# Side-chain changes in a nanobody against acylphosphatase

The target is acylphosphatase from Pseudomonadota.

Target sequence: MSRVTLHLVIHGRVQGVFFRESMRQQAVQLNIHGWTQNRDDGTVEAVIQGSAESVSKLLEWAQHGPPLAKVTRIDQDAASGDWLTFEIRPSSA

Starting nanobody, numbered sequentially along the chain: QLQLVESGGGLVQAGGSMRLSCAASRNPVFISMGWHRQAPGKQRELVAKIVFGRPIYADSVKGRFTISRDNTKNTVYLQMNSLKVEDTAVYYCAAITAPRGRTYWGQGTQVTVSS

Here is the predicted structure of the unmutated complex.
Amino acid sequence: MSRVTLHLVIHGRVQGVFFRESMRQQAVQLNIHGWTQNRDDGTVEAVIQGSAESVSKLLEWAQHGPPLAKVTRIDQDAASGDWLTFEIRPSSA
Amino acid sequence: QLQLVESGGGLVQAGGSMRLSCAASRNPVFISMGWHRQAPGKQRELVAKIVFGRPIYADSVKGRFTISRDNTKNTVYLQMNSLKVEDTAVYYCAAITAPRGRTYWGQGTQVTVSS
Repeated sequence: MSRVTLHLVIHGRVQGVFFRESMRQQAVQLNIHGWTQNRDDGTVEAVIQGSAESVSKLLEWAQHGPPLAKVTRIDQDAASGDWLTFEIRPSSA
Repeated sequence: QLQLVESGGGLVQAGGSMRLSCAASRNPVFISMGWHRQAPGKQRELVAKIVFGRPIYADSVKGRFTISRDNTKNTVYLQMNSLKVEDTAVYYCAAITAPRGRTYWGQGTQVTVSS
């Protein structure tokens, strides 16, 4: 089964609620590689790369997020690249 | 309950264009959204879908139809150009949600292409 690479922009009350660290923990358990970061517009951005099954499970988790989060929308776009880890990146711009 | 509602169907002359819309009543995470069609006496077939952000088209519509998604409106569109009589069918919106891949179907919208 081919590897899926997906770019996400996660909207809502998603910063300051441990979203990125929680996502990293989920990604490690699911053998998902990529990265996550906060954006200046209040969203959480990520790239997630793994099996279709693992990516689907992470997406299910992400639609709710950690307990204090309120996710209102997740934008998805196909992405490319090769990632060997899952990392939390510094905030963009 | 998640519902998918199609709109934009109707009658069009061959060579013409038409745009279908499918609105979702909720905003769950969709793995896939797209369109199938069923012509009289035929089985339902894929027309186009977006899966993990990648569009996929049936060979019979490549170059003529374009699927797109508006993330802000929970809506998927099918732009149909250079329509042929053979495109006449009921067009159904379909979506698969994360996880488990449960499939949801709309009620369908009739597209009739006259010669």

All structures and binding effects described here come from prediction, and none has been measured.

## 1. Phe30→Tyr

Phe30, in the nanobody's CDR1 loop, forms a hydrogen bond through its backbone to target Gln76. The change to tyrosine is predicted to destabilize the complex greatly, so the starting design remains the running best. The mutant has no reliable binding pose. Tyrosine adds only a hydroxyl and could make the same backbone bond, so the contacts do not explain the loss.

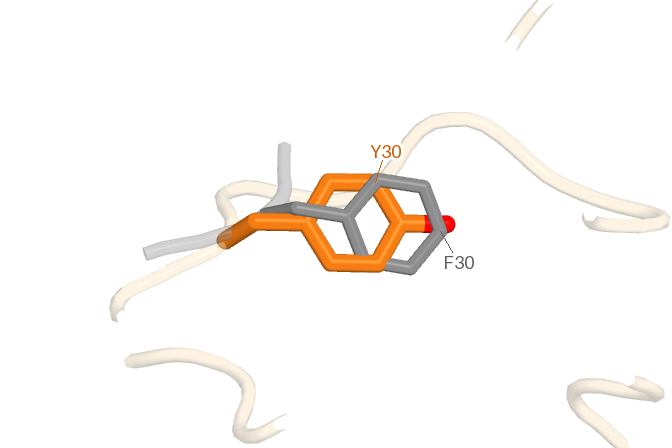
Phe30→Tyr, with the old side chain gray and the new one orange; target residues, blue in close-ups, are too distant to appear here. Only one of the repeated predictions is pictured each time, with dashes for its possible hydrogen bonds; the description keeps to bonds found in a majority of the models.

## 2. Gly53→Ser

Gly53 in CDR2 lies in light contact with target Leu6, Asp77 and Ala78. With serine here, predicted affinity decreases sharply, and the nanobody cannot be placed with confidence. The site may lack room for even a small side chain, or the loop may need a backbone conformation that favors glycine.

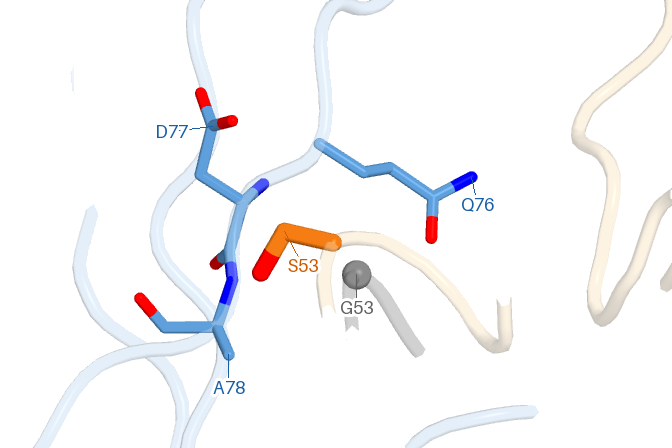
Gly53→Ser, overlaid on the running best's pose, with target Gln76, Asp77 and Ala78.

## 3. Gly53→Ile

The same glycine, beside target Leu6, Asp77 and Ala78, now becomes a branched, hydrophobic residue. This mutant ranks far lower than the running best and has no dependable pose. Since polar and nonpolar replacements both fare badly, size or backbone geometry is a likelier cause than polarity.

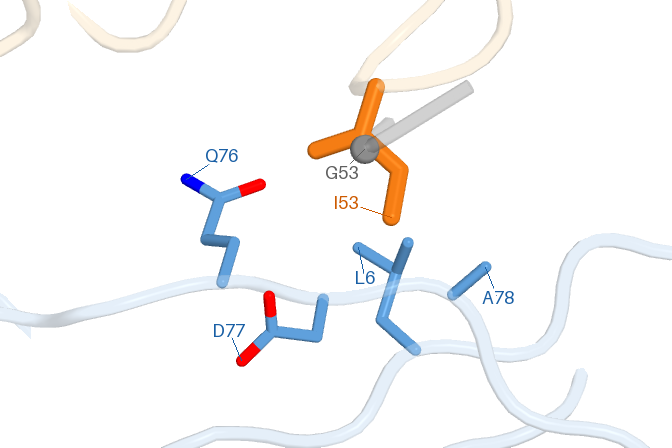
Gly53→Ile with target Leu6, Gln76, Asp77 and Ala78.

## 4. Arg54→Glu

Arg54 in CDR2 rests against target Ala78 and donates a hydrogen bond to the backbone of target Ala79. Reversing its charge with glutamate brings a large predicted loss. No convincing pose emerges. Glutamate is shorter and cannot donate that bond, so it probably sacrifices both interactions.

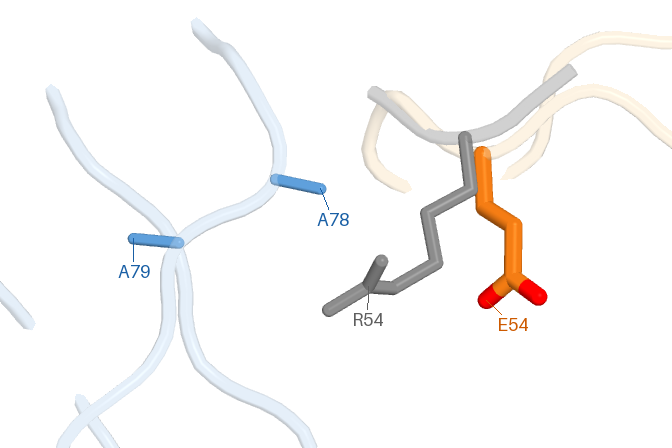
Arg54→Glu beside target Ala78 and Ala79.

## 5. Pro28→Ile

Pro28 in CDR1 just grazes target Gln63. Changing it to isoleucine is predicted to destabilize the complex severely, and the binding orientation becomes uncertain. So faint a contact explains little. Proline restricts the backbone and may help shape CDR1, at least in the context of the starting sequence.

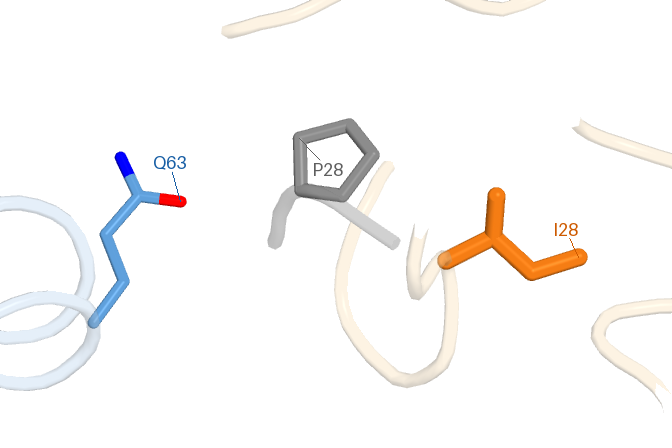
Pro28→Ile, superimposed on the running best's pose, near target Gln63.

## 6. Arg54→Met

Methionine puts a long, uncharged side chain in place of the CDR2 arginine that contacts target Ala78 and Ala79. Predicted affinity decreases, though less steeply than with glutamate. The pose is again unreliable. Methionine may preserve some of arginine's nonpolar packing while lacking its charge and hydrogen-bond donors.

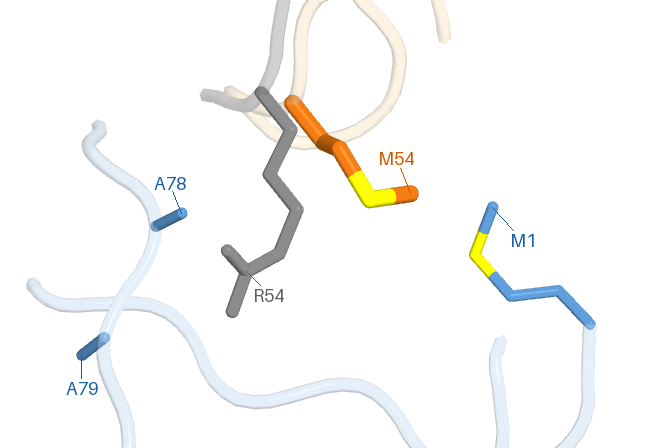
Arg54→Met with target Met1, Ala78 and Ala79.

## 7. Val29→Ile

Val29 in CDR1 nestles among target Leu59, Gln63 and Ile74, and its backbone hydrogen-bonds to Gln63. The isoleucine mutant ranks lower than the running best, with no well-defined placement on the target. Isoleucine is larger by only one carbon, which suggests a snug fit between the target's helix and strand.

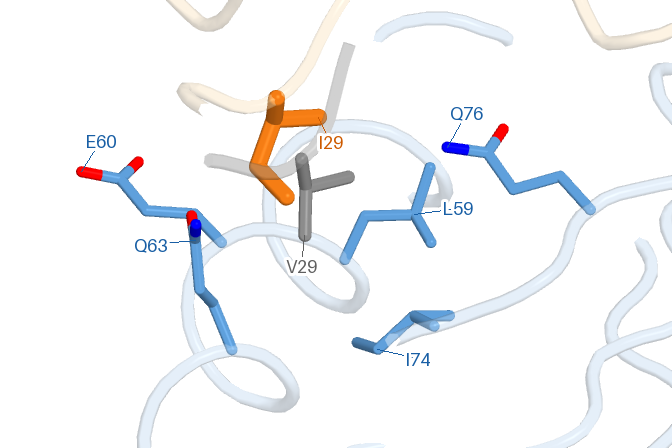
Val29→Ile among target Leu59, Glu60, Gln63, Ile74 and Gln76.

## 8. Ile31→Ser

Ile31 in CDR1 makes only marginal contact with target Ser56. A change to small, polar serine produces a large predicted loss and leaves the pose unresolved. The direct contact seems too slight to account for this; isoleucine may instead support the neighboring binding loops.

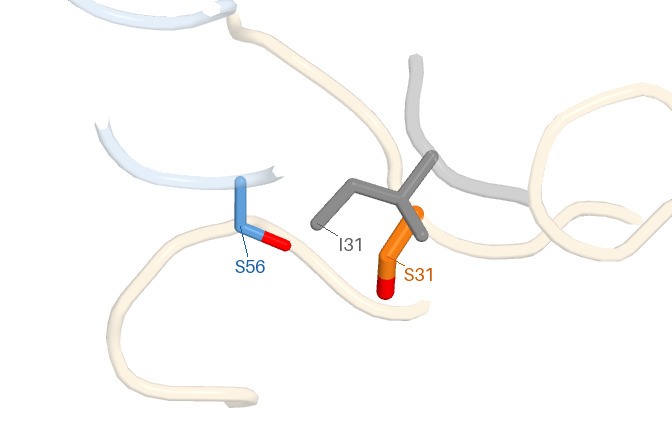
Ile31→Ser next to target Ser56.

## 9. Phe52→Trp, Arg54→Met, Ala98→His and Pro99→His

In CDR2, Phe52 sits against a hydrophobic patch of target Val4, Leu6, Val55 and Leu59, while Arg54 contacts target Ala78 and Ala79. In CDR3, Ala98 brushes target Ser56, Glu60 and Gln63, and Pro99 leans on Glu60.

Together, the four changes are predicted to destabilize the complex strongly. No trustworthy pose results. Tryptophan may be too bulky for the patch, but it is not tested alone, and Arg54→Met is already unfavorable by itself.

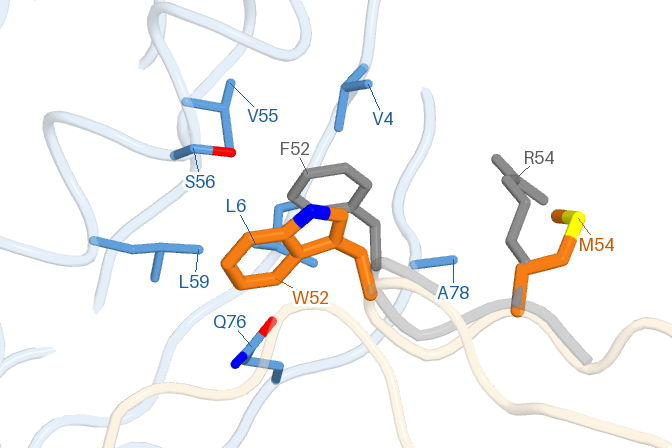
Phe52→Trp and Arg54→Met, overlaid on the running best's pose, with target residues including Val4, Leu6, Val55, Leu59 and Ala78.

## 10. Pro99→Tyr

Pro99 in CDR3 lies against Glu60 on the target's helical surface. With tyrosine in its place, predicted affinity increases, and this mutant becomes the running best. Tyr99 contacts the same glutamate. Its broad ring may cover the surface more fully, or removing proline may let the loop settle more comfortably.

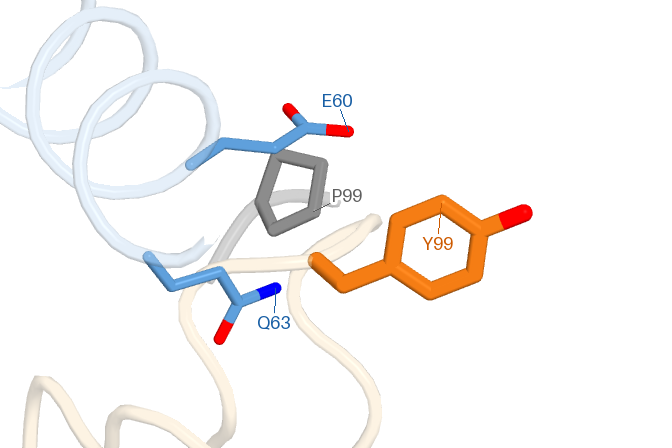
Pro99→Tyr with target Glu60 and Gln63.

## 11. Gly53→Arg

With Tyr99 carried forward, arginine replaces the CDR2 glycine that skims target Leu6, Asp77 and Ala78. The result is a large predicted loss, without a credible pose. Serine, isoleucine and arginine differ widely in chemistry yet fare alike, strengthening the inference that this position needs glycine's smallness or flexibility.

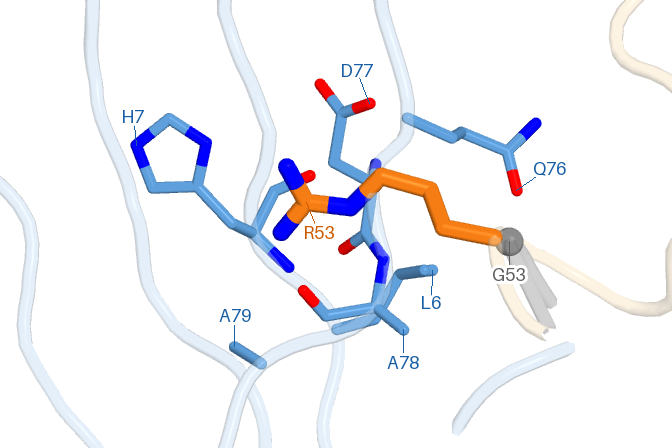
Gly53→Arg, superimposed on the running best's pose, with target Leu6, His7 and Gln76 through Ala79.

## 12. Asn27→Ile

Asn27 in CDR1 hydrogen-bonds to the backbone of target Thr72 in the starting design, but in the running best it only grazes Thr72 and Arg73. Isoleucine leaves predicted affinity essentially unchanged and is not carried forward.

Ile27 stays in faint contact with target Thr72. Elsewhere, nanobody framework residue Asn71 gains a hydrogen bond to the backbone of target Gln76, while nanobody Val29 loses its packing against target Leu59. These shifts may cancel, and the asparagine's amide appears dispensable here.

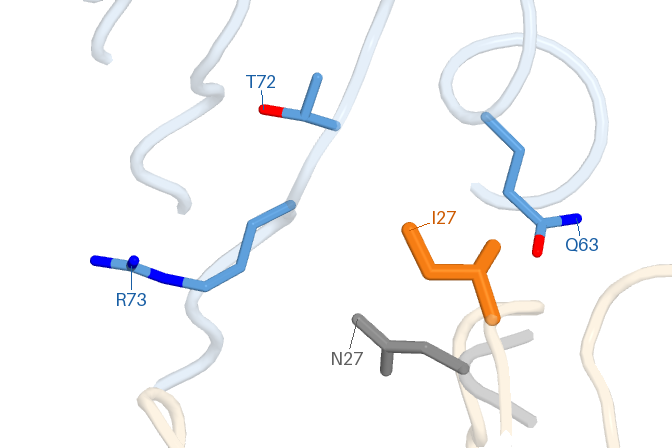
Asn27→Ile near target Gln63, Thr72 and Arg73.

## 13. Val29→Tyr, Ile31→Ser, Gly53→Ile and Tyr99→His

These changes span all three CDRs. Val29 contacts target Leu59, Gln63 and Ile74, and Tyr99 rests on target Glu60. Ile31 lightly touches target Ser56 and Leu59, as Gly53 does target Leu6, Asp77 and Ala78.

The mutant ranks far lower than the running best, and its position on the target is uncertain. Ile31→Ser and Gly53→Ile each cause a large predicted loss alone and could suffice to explain this one, so little can be concluded about the other two changes.

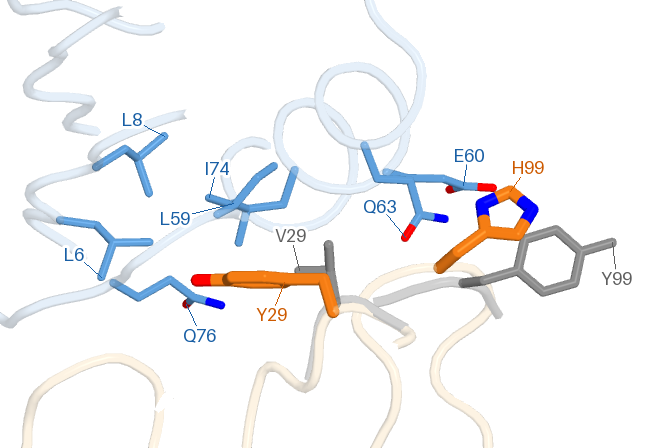
Val29→Tyr and Tyr99→His, overlaid on the running best's pose, with target residues including Leu59, Glu60, Gln63 and Ile74.

## 14. Asn27→Tyr

Tyrosine replaces the CDR1 asparagine at the fringe of target Thr72 and Arg73. The change is predicted to stabilize the complex, and Tyr27 joins Tyr99 in the running best.

The new ring packs against target Gln63 and His64. Nanobody Asn71 gains its bond to the target's Gln76 backbone, and nanobody Val29 loses its packing with target Leu59. Both shifts also accompany the neutral Asn27→Ile change, so the aromatic packing is the likelier source of the gain.

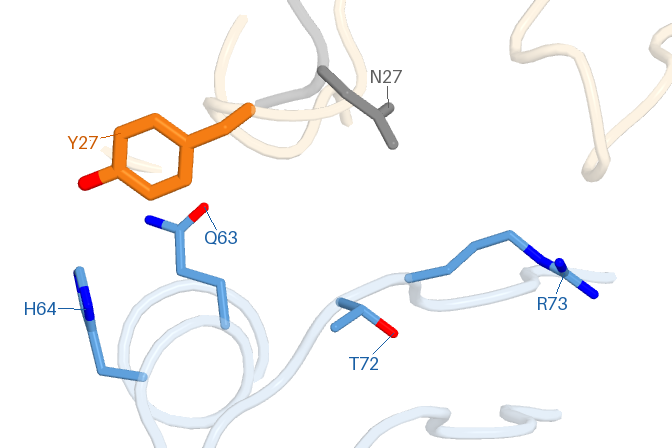
Asn27→Tyr with target Gln63, His64, Thr72 and Arg73.

## 15. Ala98→Asn

In the running best, Ala98 of CDR3 sits against target Glu60. When the larger, polar asparagine replaces it, predicted affinity decreases, and the mutant is set aside.

Asn98 still packs against Glu60, without a hydrogen bond. Nanobody Val29 gains packing with target Leu59 and Ile74, as does nanobody Ile31 with target Ser56. However, the nanobody loses the Asn71 bond to target Gln76 and the Tyr99 contact with target Glu60. Accommodating the amide may cost more than the new contacts return.

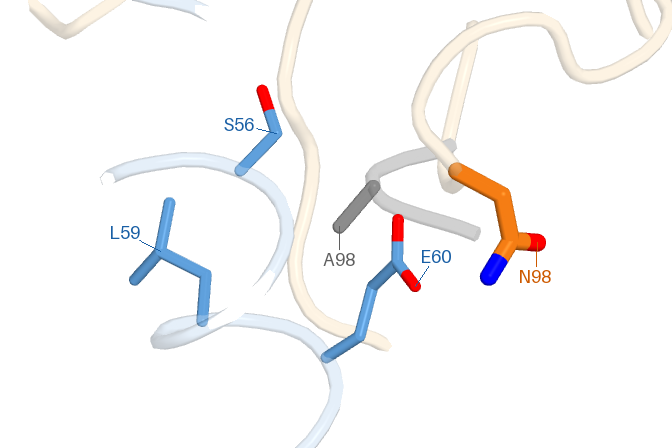
Ala98→Asn beside target Ser56, Leu59 and Glu60.

## 16. Pro28→Ile, Met33→Glu, Ile96→Glu and Ala98→Asn

Nanobody Pro28 brushes target Gln63, and Ala98 rests on target Glu60. Neither Met33 in CDR1 nor Ile96 in CDR3 has a persistent target contact. Changing all four yields a predicted gain, and the mutant becomes the running best.

Asn98 now hydrogen-bonds to target Glu60, pairing an amide donor with an acidic residue. Ile28 still only skims target Gln63, and neither new glutamate touches the target consistently. Nanobody Tyr27 shifts from target Gln63 to Arg73 and bonds to the backbone of target Ile74, against which nanobody Val29 gains packing. The bonds from nanobody Arg54 and Asn71 to the target backbone at Ala79 and Gln76 disappear.

Pro28→Ile and Ala98→Asn each rank lower alone, so their effects appear to depend on the surrounding sequence. The glutamates may alter how the loops sit, but no single change can be given the credit.

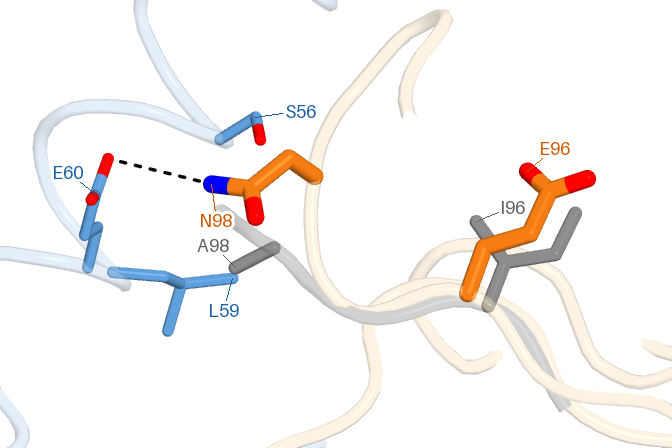
Ala98→Asn and Ile96→Glu with target Ser56, Leu59 and Glu60.

## The final design and what the target favors

Mutant 16 is the best overall and ranks far higher than the starting design, with a confidently predicted interface. It carries Asn27→Tyr, Pro28→Ile, Met33→Glu, Ile96→Glu, Ala98→Asn and Pro99→Tyr.

Final sequence: QLQLVESGGGLVQAGGSMRLSCAASRYIVFISEGWHRQAPGKQRELVAKIVFGRPIYADSVKGRFTISRDNTKNTVYLQMNSLKVEDTAVYYCAAETNYRGRTYWGQGTQVTVSS

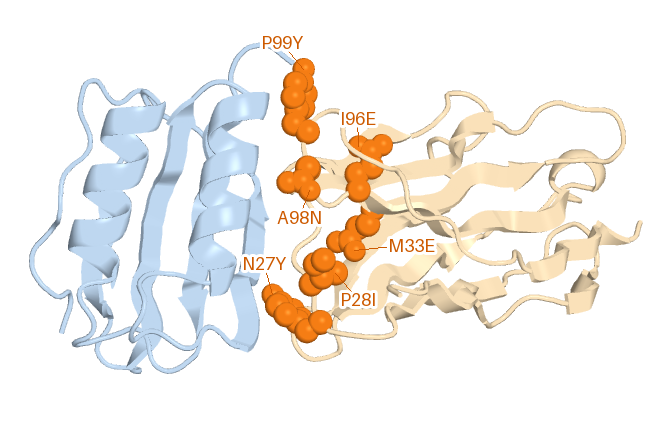
The final complex, with the target pale blue, the nanobody pale orange and side chains that differ from the start as orange spheres.

The predictions favor keeping a closely fitted hydrophobic center. Nanobody Phe52 covers target Val4, Leu6, Ala52, Val55, Ser56 and Leu59. In CDR1, compact Val29 fits against target Gln63 and Ile74, and nonpolar Ile31 meets target Ser56. The backbones of nanobody Val29 and Phe30 bond to target Gln63 and Gln76. Along the target's strand, Ala78 meets the long, positive Arg54 of CDR2, and Asp75 meets framework Asn71.

Around this center, the predictions favor tyrosine at nanobody positions 27 and 99. Tyr27 engages target Arg73 and Ile74, while Tyr99 ends up against target Ala52 and Glu53, with its backbone bonded to Ser56. Nanobody Asn98 supplies a hydrogen-bond donor for target Glu60, but is favored only in the mutant that also carries Ile28, Glu33 and Glu96.

Changes to avoid in the nanobody, according to the predictions, are adding a side chain at Gly53, enlarging Val29, adding a hydroxyl to Phe30, shrinking Ile31 to serine, and replacing Arg54 with methionine or, especially, glutamate.